Student: Which surface does this nanobody cover on its target, an ArsR family transcriptional regulator from Pantoea?

The target sequence is: MTTFANNSRLLAQCLRILGHPDRLHIAFTLSQHPATVAELEATTRIAQPYLSQHLASLRKAQLLVATRTARSVTYRLSSGLPENLISALLLADQ

The starting nanobody is: QVQLVETGGGLVQPGGSLRLSCTASGFTSDYYARTWYRQAPGKQRELVAVIFVSSGNTNYTDSVRGRFTISRDNTKNMVYLQMNSLKPEDTAVYYCNVYRSESWGQGTQVTVSS

Modelled complex:
């Protein structure tokens, strides 16, 4: 009961936030490896301030985690449901 | 520069098993997703299995779910694909991959025939 109901609610939230081409591109990129903002800008070609706005939305939705390393911030895909969702999308799109 | 070497392929009968190995050299990283792809003659390369190294989460294409198992030895930077209950439609060249998916090894041939 609880696992199914929690997954449906969280999945709907994740899908709502990922329902943007740029945020989906960021999530796919982070499923490959952690990245800094500079690396994400180079890979996705999403310019500021939009990249930072998308990262904030994704972080608020707990789809990604930020970790401070020295003088930079590195983002990665959150474990659990976000990884499961992104891998399911990759597998379905083939 | 990352170099990927796939081993463990071969000729087996339907219902047989094989274990593929992927060795990576040129760097180590515990943060990359690791994958196995396969390509049958005349077909597009398809994603077969993925493992997220930080969480250990895995996923599989439907045609292999329950038969194939991807795993990783983080201490050796190695990835494996255990293939059980093999079918003729599993015949393909199998490739492992890591971050930046544009670099590929030679692959390892798996042939399942009666």
């Amino acid at each position: 009961m609880t696992t199914f109901a929690n997954n449906s609610r969280l999945l709907a939230q994740c899908l709502r936030i990922l329902g943007h081409p740029d945020r989906l591109h960021i999530a796919f990129t982070l499923s490959q490896h952690p990245a800094t903002v500079a690396e994400l800008e180079a890979t996705t070609r999403i310019a500021q301030p939009y990249l930072s706005q998308h990262l904030a939305s994704l972080r608020k939705a707990q789809l990604l985690v930020a970790t401070r390393t020295a003088r930079s911030v590195t983002y990665r895909l959150s474990s659990g449901l976000p990884e499961n969702l992104i891998s399911a999308l990759l597998l379905a799109d083939q | 520069q990352v170099q990927l070497v796939e081993t463990g392929g071969g000729l087996v009968q339907p219902g047989g098993s094989l274990r593929l190995s992927c060795t990576a050299s040129g760097f180590t990283s515990d943060y990359y997703a690791r994958t196995w792809y396969r390509q049958a003659p005349g077909k597009q390369r398809e994603l077969v299995a993925v493992i997220f190294v930080s969480s250990g989460n895995t996923n599989y294409t439907d045609s292999v779910r329950g038969r194939f198992t991807i795993s990783r030895d983080n201490t050796k930077n190695m990835v494996y694909l255990q293939m059980n209950s093999l079918k003729p439609e599993d015949t393909a060249v199998y490739y492992c991959n890591v971050y930046r998916s544009e670099s590929w090894g030679q692959g390892t041939q798996v042939t399942v025939s009666s």

Tutor: It covers a helix face bearing E83, S87, L90 and L91, with loop residues H33, P34 and Q94. The binder's CDR2 meets the helix, CDR1 and CDR3 meet the H33 loop, and framework L47 lies against the two leucines. Numbering is sequential along each chain, with no antibody scheme. All structures and binding effects here are computed, not measured, and may be mistaken.

Student: What does the binder mutation V50L do in CDR2?

Tutor: Computed binding goes down. V50 only grazes the target's S87, and with leucine the complex has no reliable placement. Perhaps there is little room for a longer side chain.

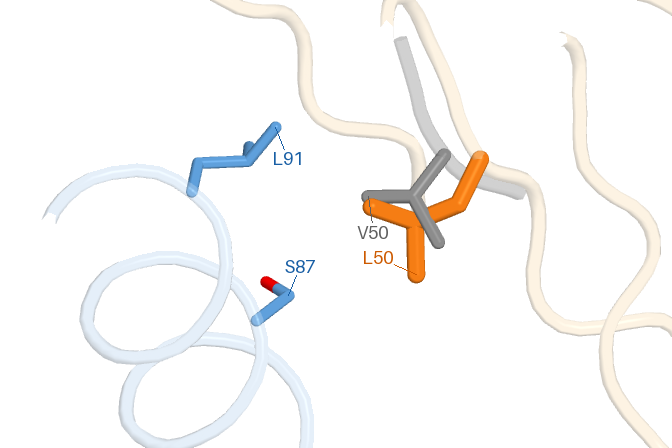
V50L beside target S87 and L91, with the old side chain gray, the new one orange and target residues blue. Dashes in these pictures mark polar contacts in a single prediction; only those that persist from model to model count as bonds in the text.

Student: What about Y31F in CDR1 with F52Y in CDR2?

Tutor: That candidate sends computed binding sharply down. Y31 rests on the target's P34, and F52 on its E83 and S87. One ring loses a hydroxyl and the other gains one, but the resulting model is too uncertain to blame either.

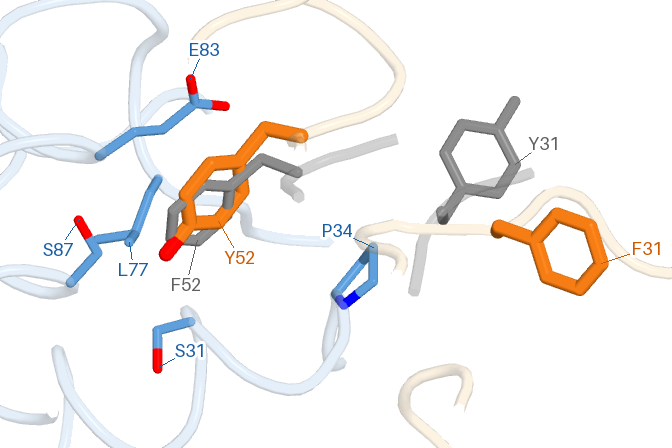
Y31F and F52Y with target S31, P34, L77, E83 and S87.

Student: And F52T together with Y99N in CDR3?

Tutor: Computed binding falls. Small polar groups replace both the ring against the target helix and the ring against target H33. No dependable arrangement emerges, plausibly because contact area is lost.

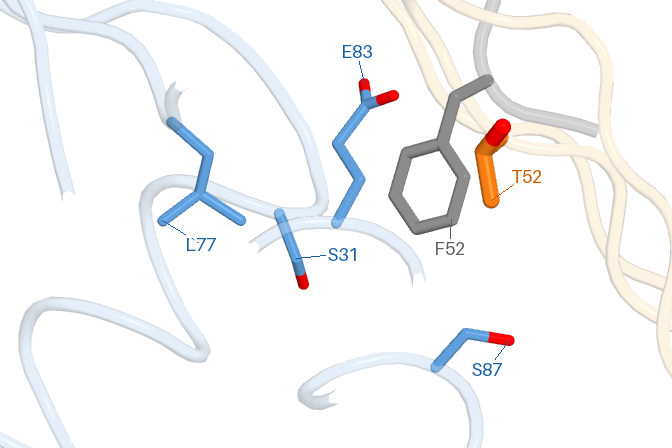
F52T near target S31, L77, E83 and S87.

Student: How does V50H with F52N fare?

Tutor: Computed binding drops steeply. Both hydrophobic side chains near target S87 turn polar, and the docking becomes uncertain. Burying polar groups without partners is costly, which may apply to either mutation.

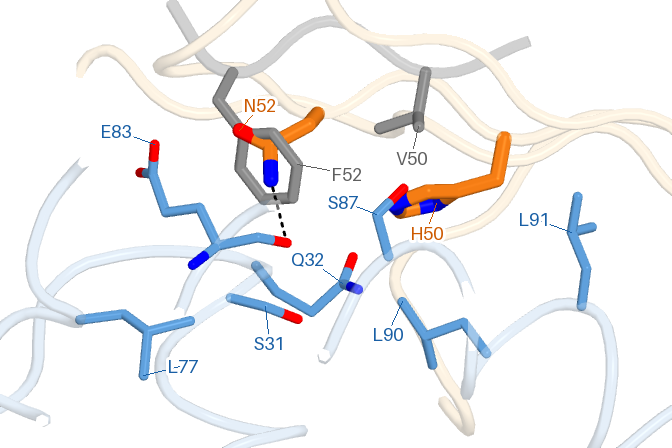
V50H and F52N with target residues including E83, S87 and L90.

Student: Suppose F52T is paired with Y99L?

Tutor: Down goes computed binding, again without a trustworthy structure. Leucine keeps position 99 hydrophobic, yet this pair also loses to the starting design. The shared F52T is a suspect, though neither candidate isolates it.

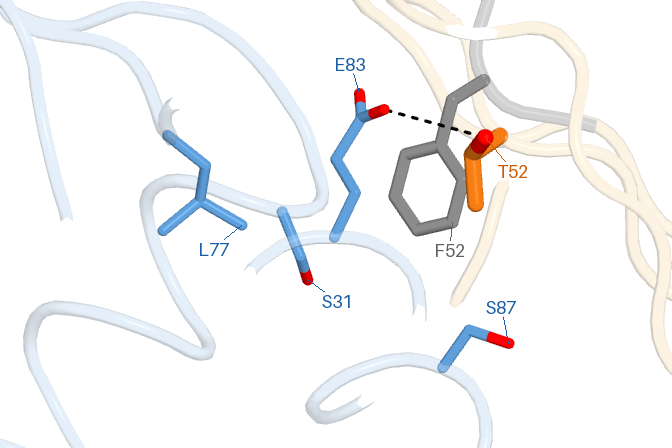
F52T with target S31, L77, E83 and S87.

Student: What happens with S54R in CDR2?

Tutor: Computed binding goes up, and this becomes the current lead. The serine only brushes target S79 and E83, while the arginine lies near target R76. Like charges normally repel, so the contacts don't explain the gain.

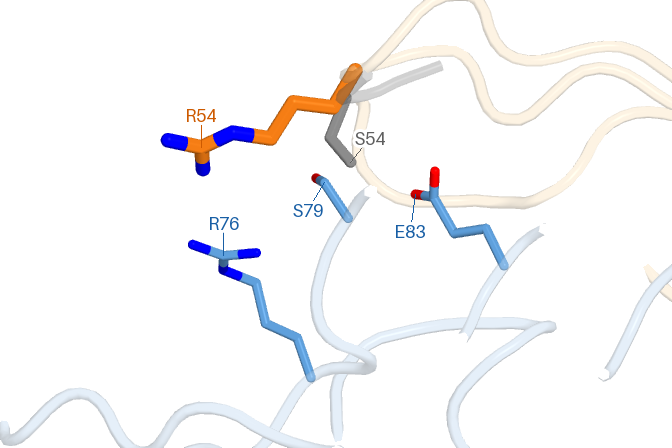
S54R among target R76, S79 and E83.

Student: On that lead, what do Y32F in CDR1 and S55W in CDR2 do?

Tutor: They bring computed binding far down, leaving no credible docking. In the lead, Y32 lies against target H33 and S55 hydrogen bonds to target E83. Both lose a hydroxyl, and tryptophan adds considerable bulk.

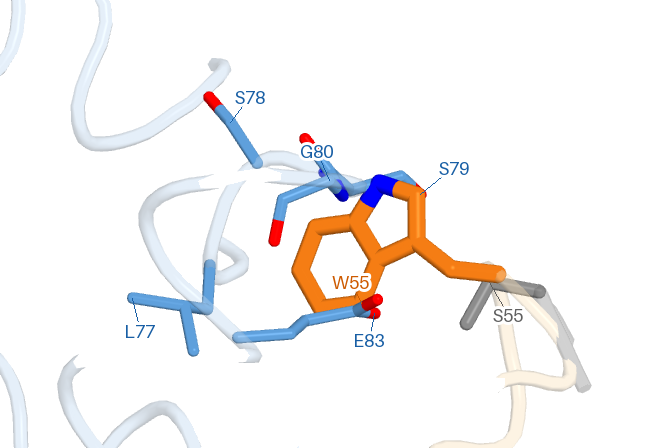
S55W, laid onto the earlier design's pose, near target S79, G80 and E83.

Student: And Y32F alone?

Tutor: Computed binding again falls a long way, so S55W isn't needed for such a loss. The ring that meets target H33 remains, yet the binder finds no settled position. The hydroxyl seems to matter, although no hydrogen bond to the target explains why.

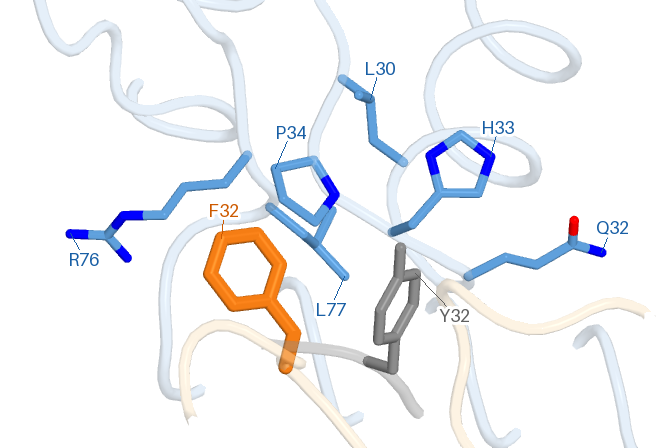
Y32F with target residues including Q32, H33 and P34.

Student: What about Y32K with N59R in CDR2?

Tutor: There is a large drop in computed binding. N59 hydrogen bonds to target S87 and touches L91, while Y32 covers target H33. Long, positive side chains may suit either spot poorly, but the model is too doubtful to tell.

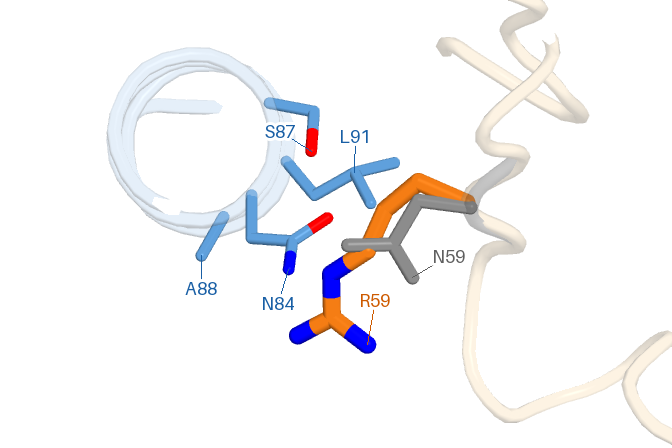
N59R, laid onto the earlier design's pose, beside target N84, S87, A88 and L91.

Student: How does A33L in CDR1 turn out?

Tutor: Computed binding rises, so A33L joins S54R in the current lead. Alanine skims target S31 and Q32, and leucine also reaches L90, still lightly. Target H33 gains contact with binder Y31 and loses it with Y99. The larger side chain may fill spare space and reseat the loops.

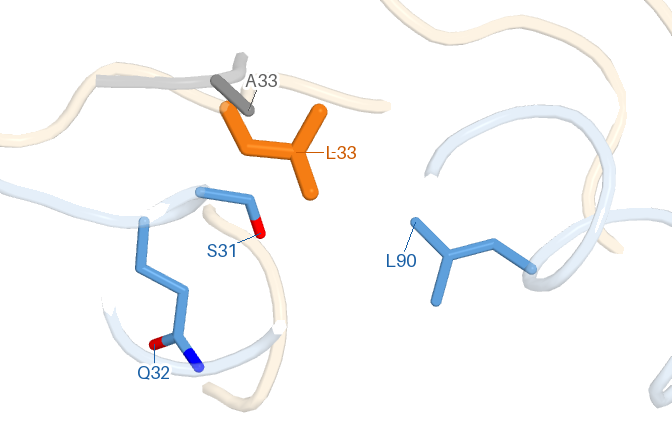
A33L facing target S31, Q32 and L90.

Student: What does N59M do?

Tutor: It takes computed binding down. Methionine touches target N84, S87, A88 and L91, but asparagine's hydrogen bond to S87 is gone. Binder F52 also trades target S87 for L77. Broader contact apparently fails to repay the lost polar pairing.

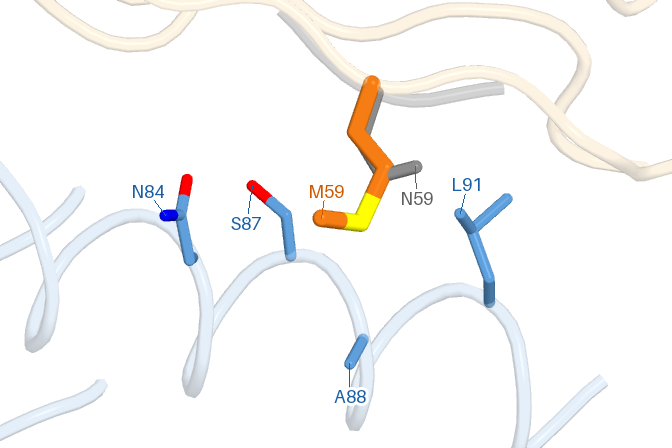
N59M against target N84, S87, A88 and L91.

Student: And F52T by itself?

Tutor: Computed binding plunges. In the current lead, F52 spans target S31, E83 and S87, and with threonine no convincing complex forms. This isolates position 52 and suggests that a short side chain cannot replace the broad ring.

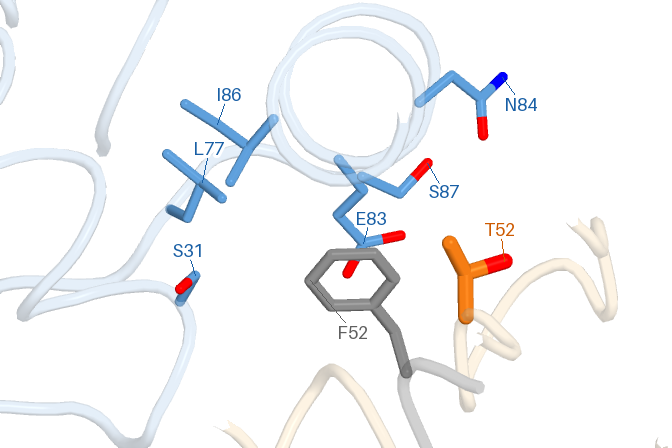
F52T with target residues including S31, E83 and S87.

Student: What comes of Y31D?

Tutor: Computed binding stays about level, and the lead is unchanged. Tyrosine touches target H33, whereas aspartate sits against P34. Binder L33 gains a backbone-to-backbone hydrogen bond with target Q32, and Y99 regains H33. These shifts may offset the loss of the ring.

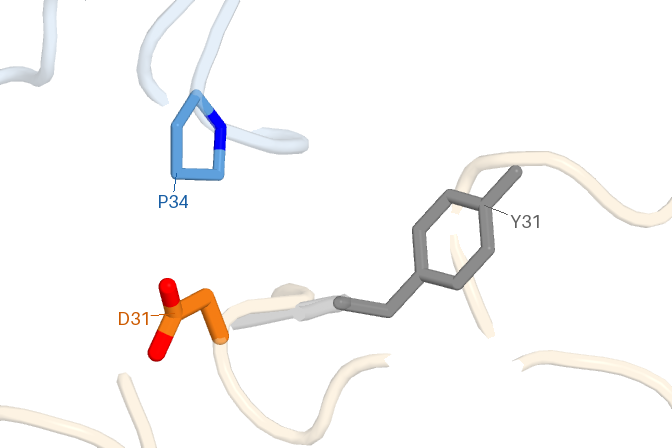
Y31D beside target P34, with the old binder laid onto the new pose.

Student: What if L33A is combined with F52M?

Tutor: Computed binding goes down heavily, with no reliable fit. L33A undoes an earlier gain near target Q32 and L90, while F52M puts a flexible chain where a flat ring meets the helix. Both could contribute.

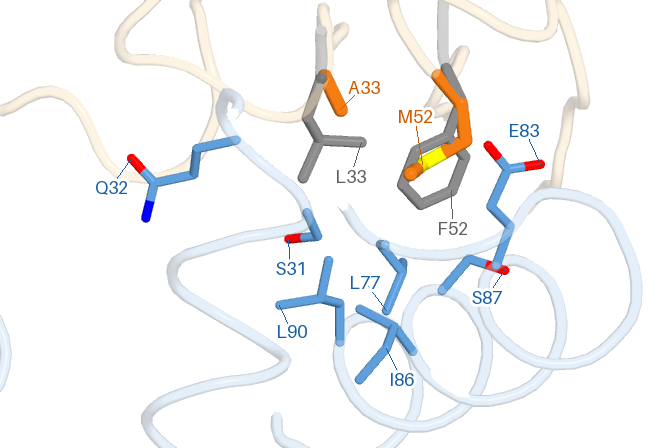
L33A and F52M, laid onto the earlier design's pose, with target residues including Q32, E83, S87 and L90.

Student: And Y31D together with Y99K?

Tutor: Computed binding climbs, and both mutations enter the current lead. Position 31 moves from target H33 to P34 and now forms a salt bridge with R76. Position 99 goes from touching target Q32 and L90 to Q32 and H33. Target Q32 also gains backbone hydrogen bonds involving binder L33 and R100. Since Y31D alone makes little difference, lysine probably matters, perhaps by letting the loops settle where aspartate reaches R76.

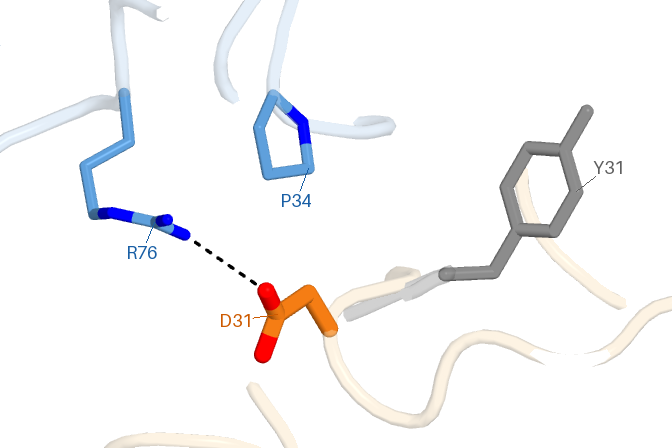
Y31D with target P34 and R76, the old binder laid onto the new pose.

Student: What about V53S in CDR2 with E102S in CDR3?

Tutor: Up goes computed binding, and the lead takes both. Neither position holds a lasting contact with the target before or after, and R100's backbone hydrogen bond to target Q32 disappears. The contacts don't account for this gain, and neither mutation can be credited alone.

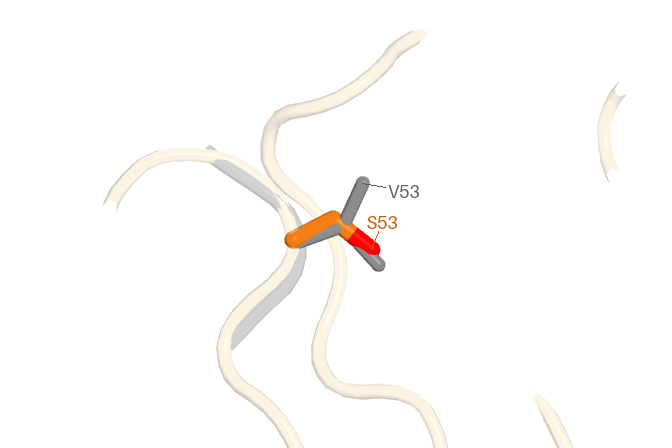
V53S, with no target residue close enough to draw.

Student: How does F52P do?

Tutor: Computed binding sinks far below the lead's, and the placement becomes uncertain. Proline removes the aromatic ring from target S31, E83 and S87, and may also distort the CDR2 backbone.

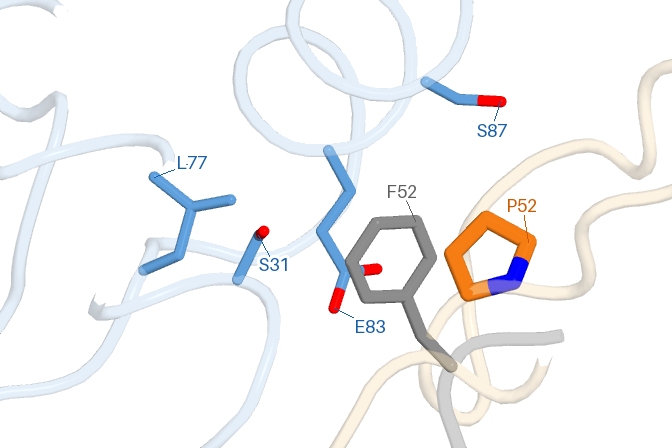
F52P near target S31, L77, E83 and S87.

Student: And D31R with N59G?

Tutor: Computed binding goes down by a wide margin. Arginine puts a positive charge where aspartate pairs with target R76, and glycine removes the side chain bonded to target S87. Either could explain why no dependable complex appears.

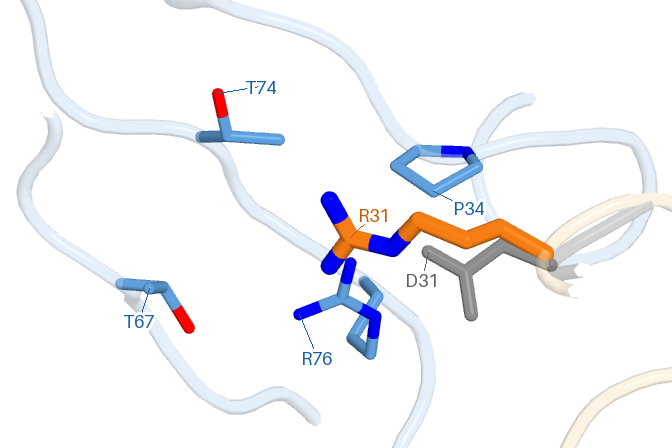
D31R, laid onto the earlier design's pose, with target P34, T67, T74 and R76.

Student: Which design is best overall?

Tutor: The one carrying Y31D, A33L, V53S, S54R, Y99K and E102S. Its computed binding is far above the start's, and its interface is confidently predicted.

Its sequence is: QVQLVETGGGLVQPGGSLRLSCTASGFTSDDYLRTWYRQAPGKQRELVAVIFSRSGNTNYTDSVRGRFTISRDNTKNMVYLQMNSLKPEDTAVYYCNVKRSSSWGQGTQVTVSS

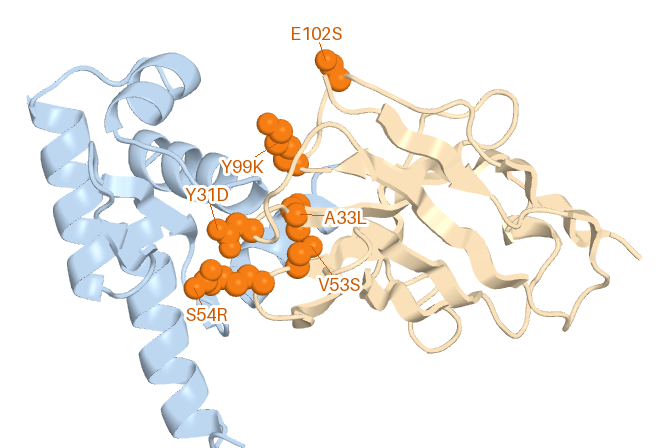
The whole final complex, target pale blue and binder pale orange, with side chains that differ from the start as orange spheres.

Student: So what does this target want from a binder?

Tutor: Along the target helix, the predictions favor phenylalanine at binder position 52, surrounded by small polar partners: S55 for target E83, N57 for E83 and N84, and N59 for S87. Framework L47 covers target L90 and L91 and makes a backbone hydrogen bond to Q94, though it is never varied.

Around target Q32, H33 and P34, they favor tyrosine at binder position 32, leucine at 33, and lysine at 99 combined with aspartate at 31, which pairs with target R76. Binder R100 also leans on target Q32. Arginine at 54, which ends up against target R76, and the serine pair at 53 and 102 are favored for unclear reasons.

The predictions argue against replacing F52, removing the hydroxyl of Y32, enlarging V50, or trading N59's hydrogen bond for hydrophobic contact.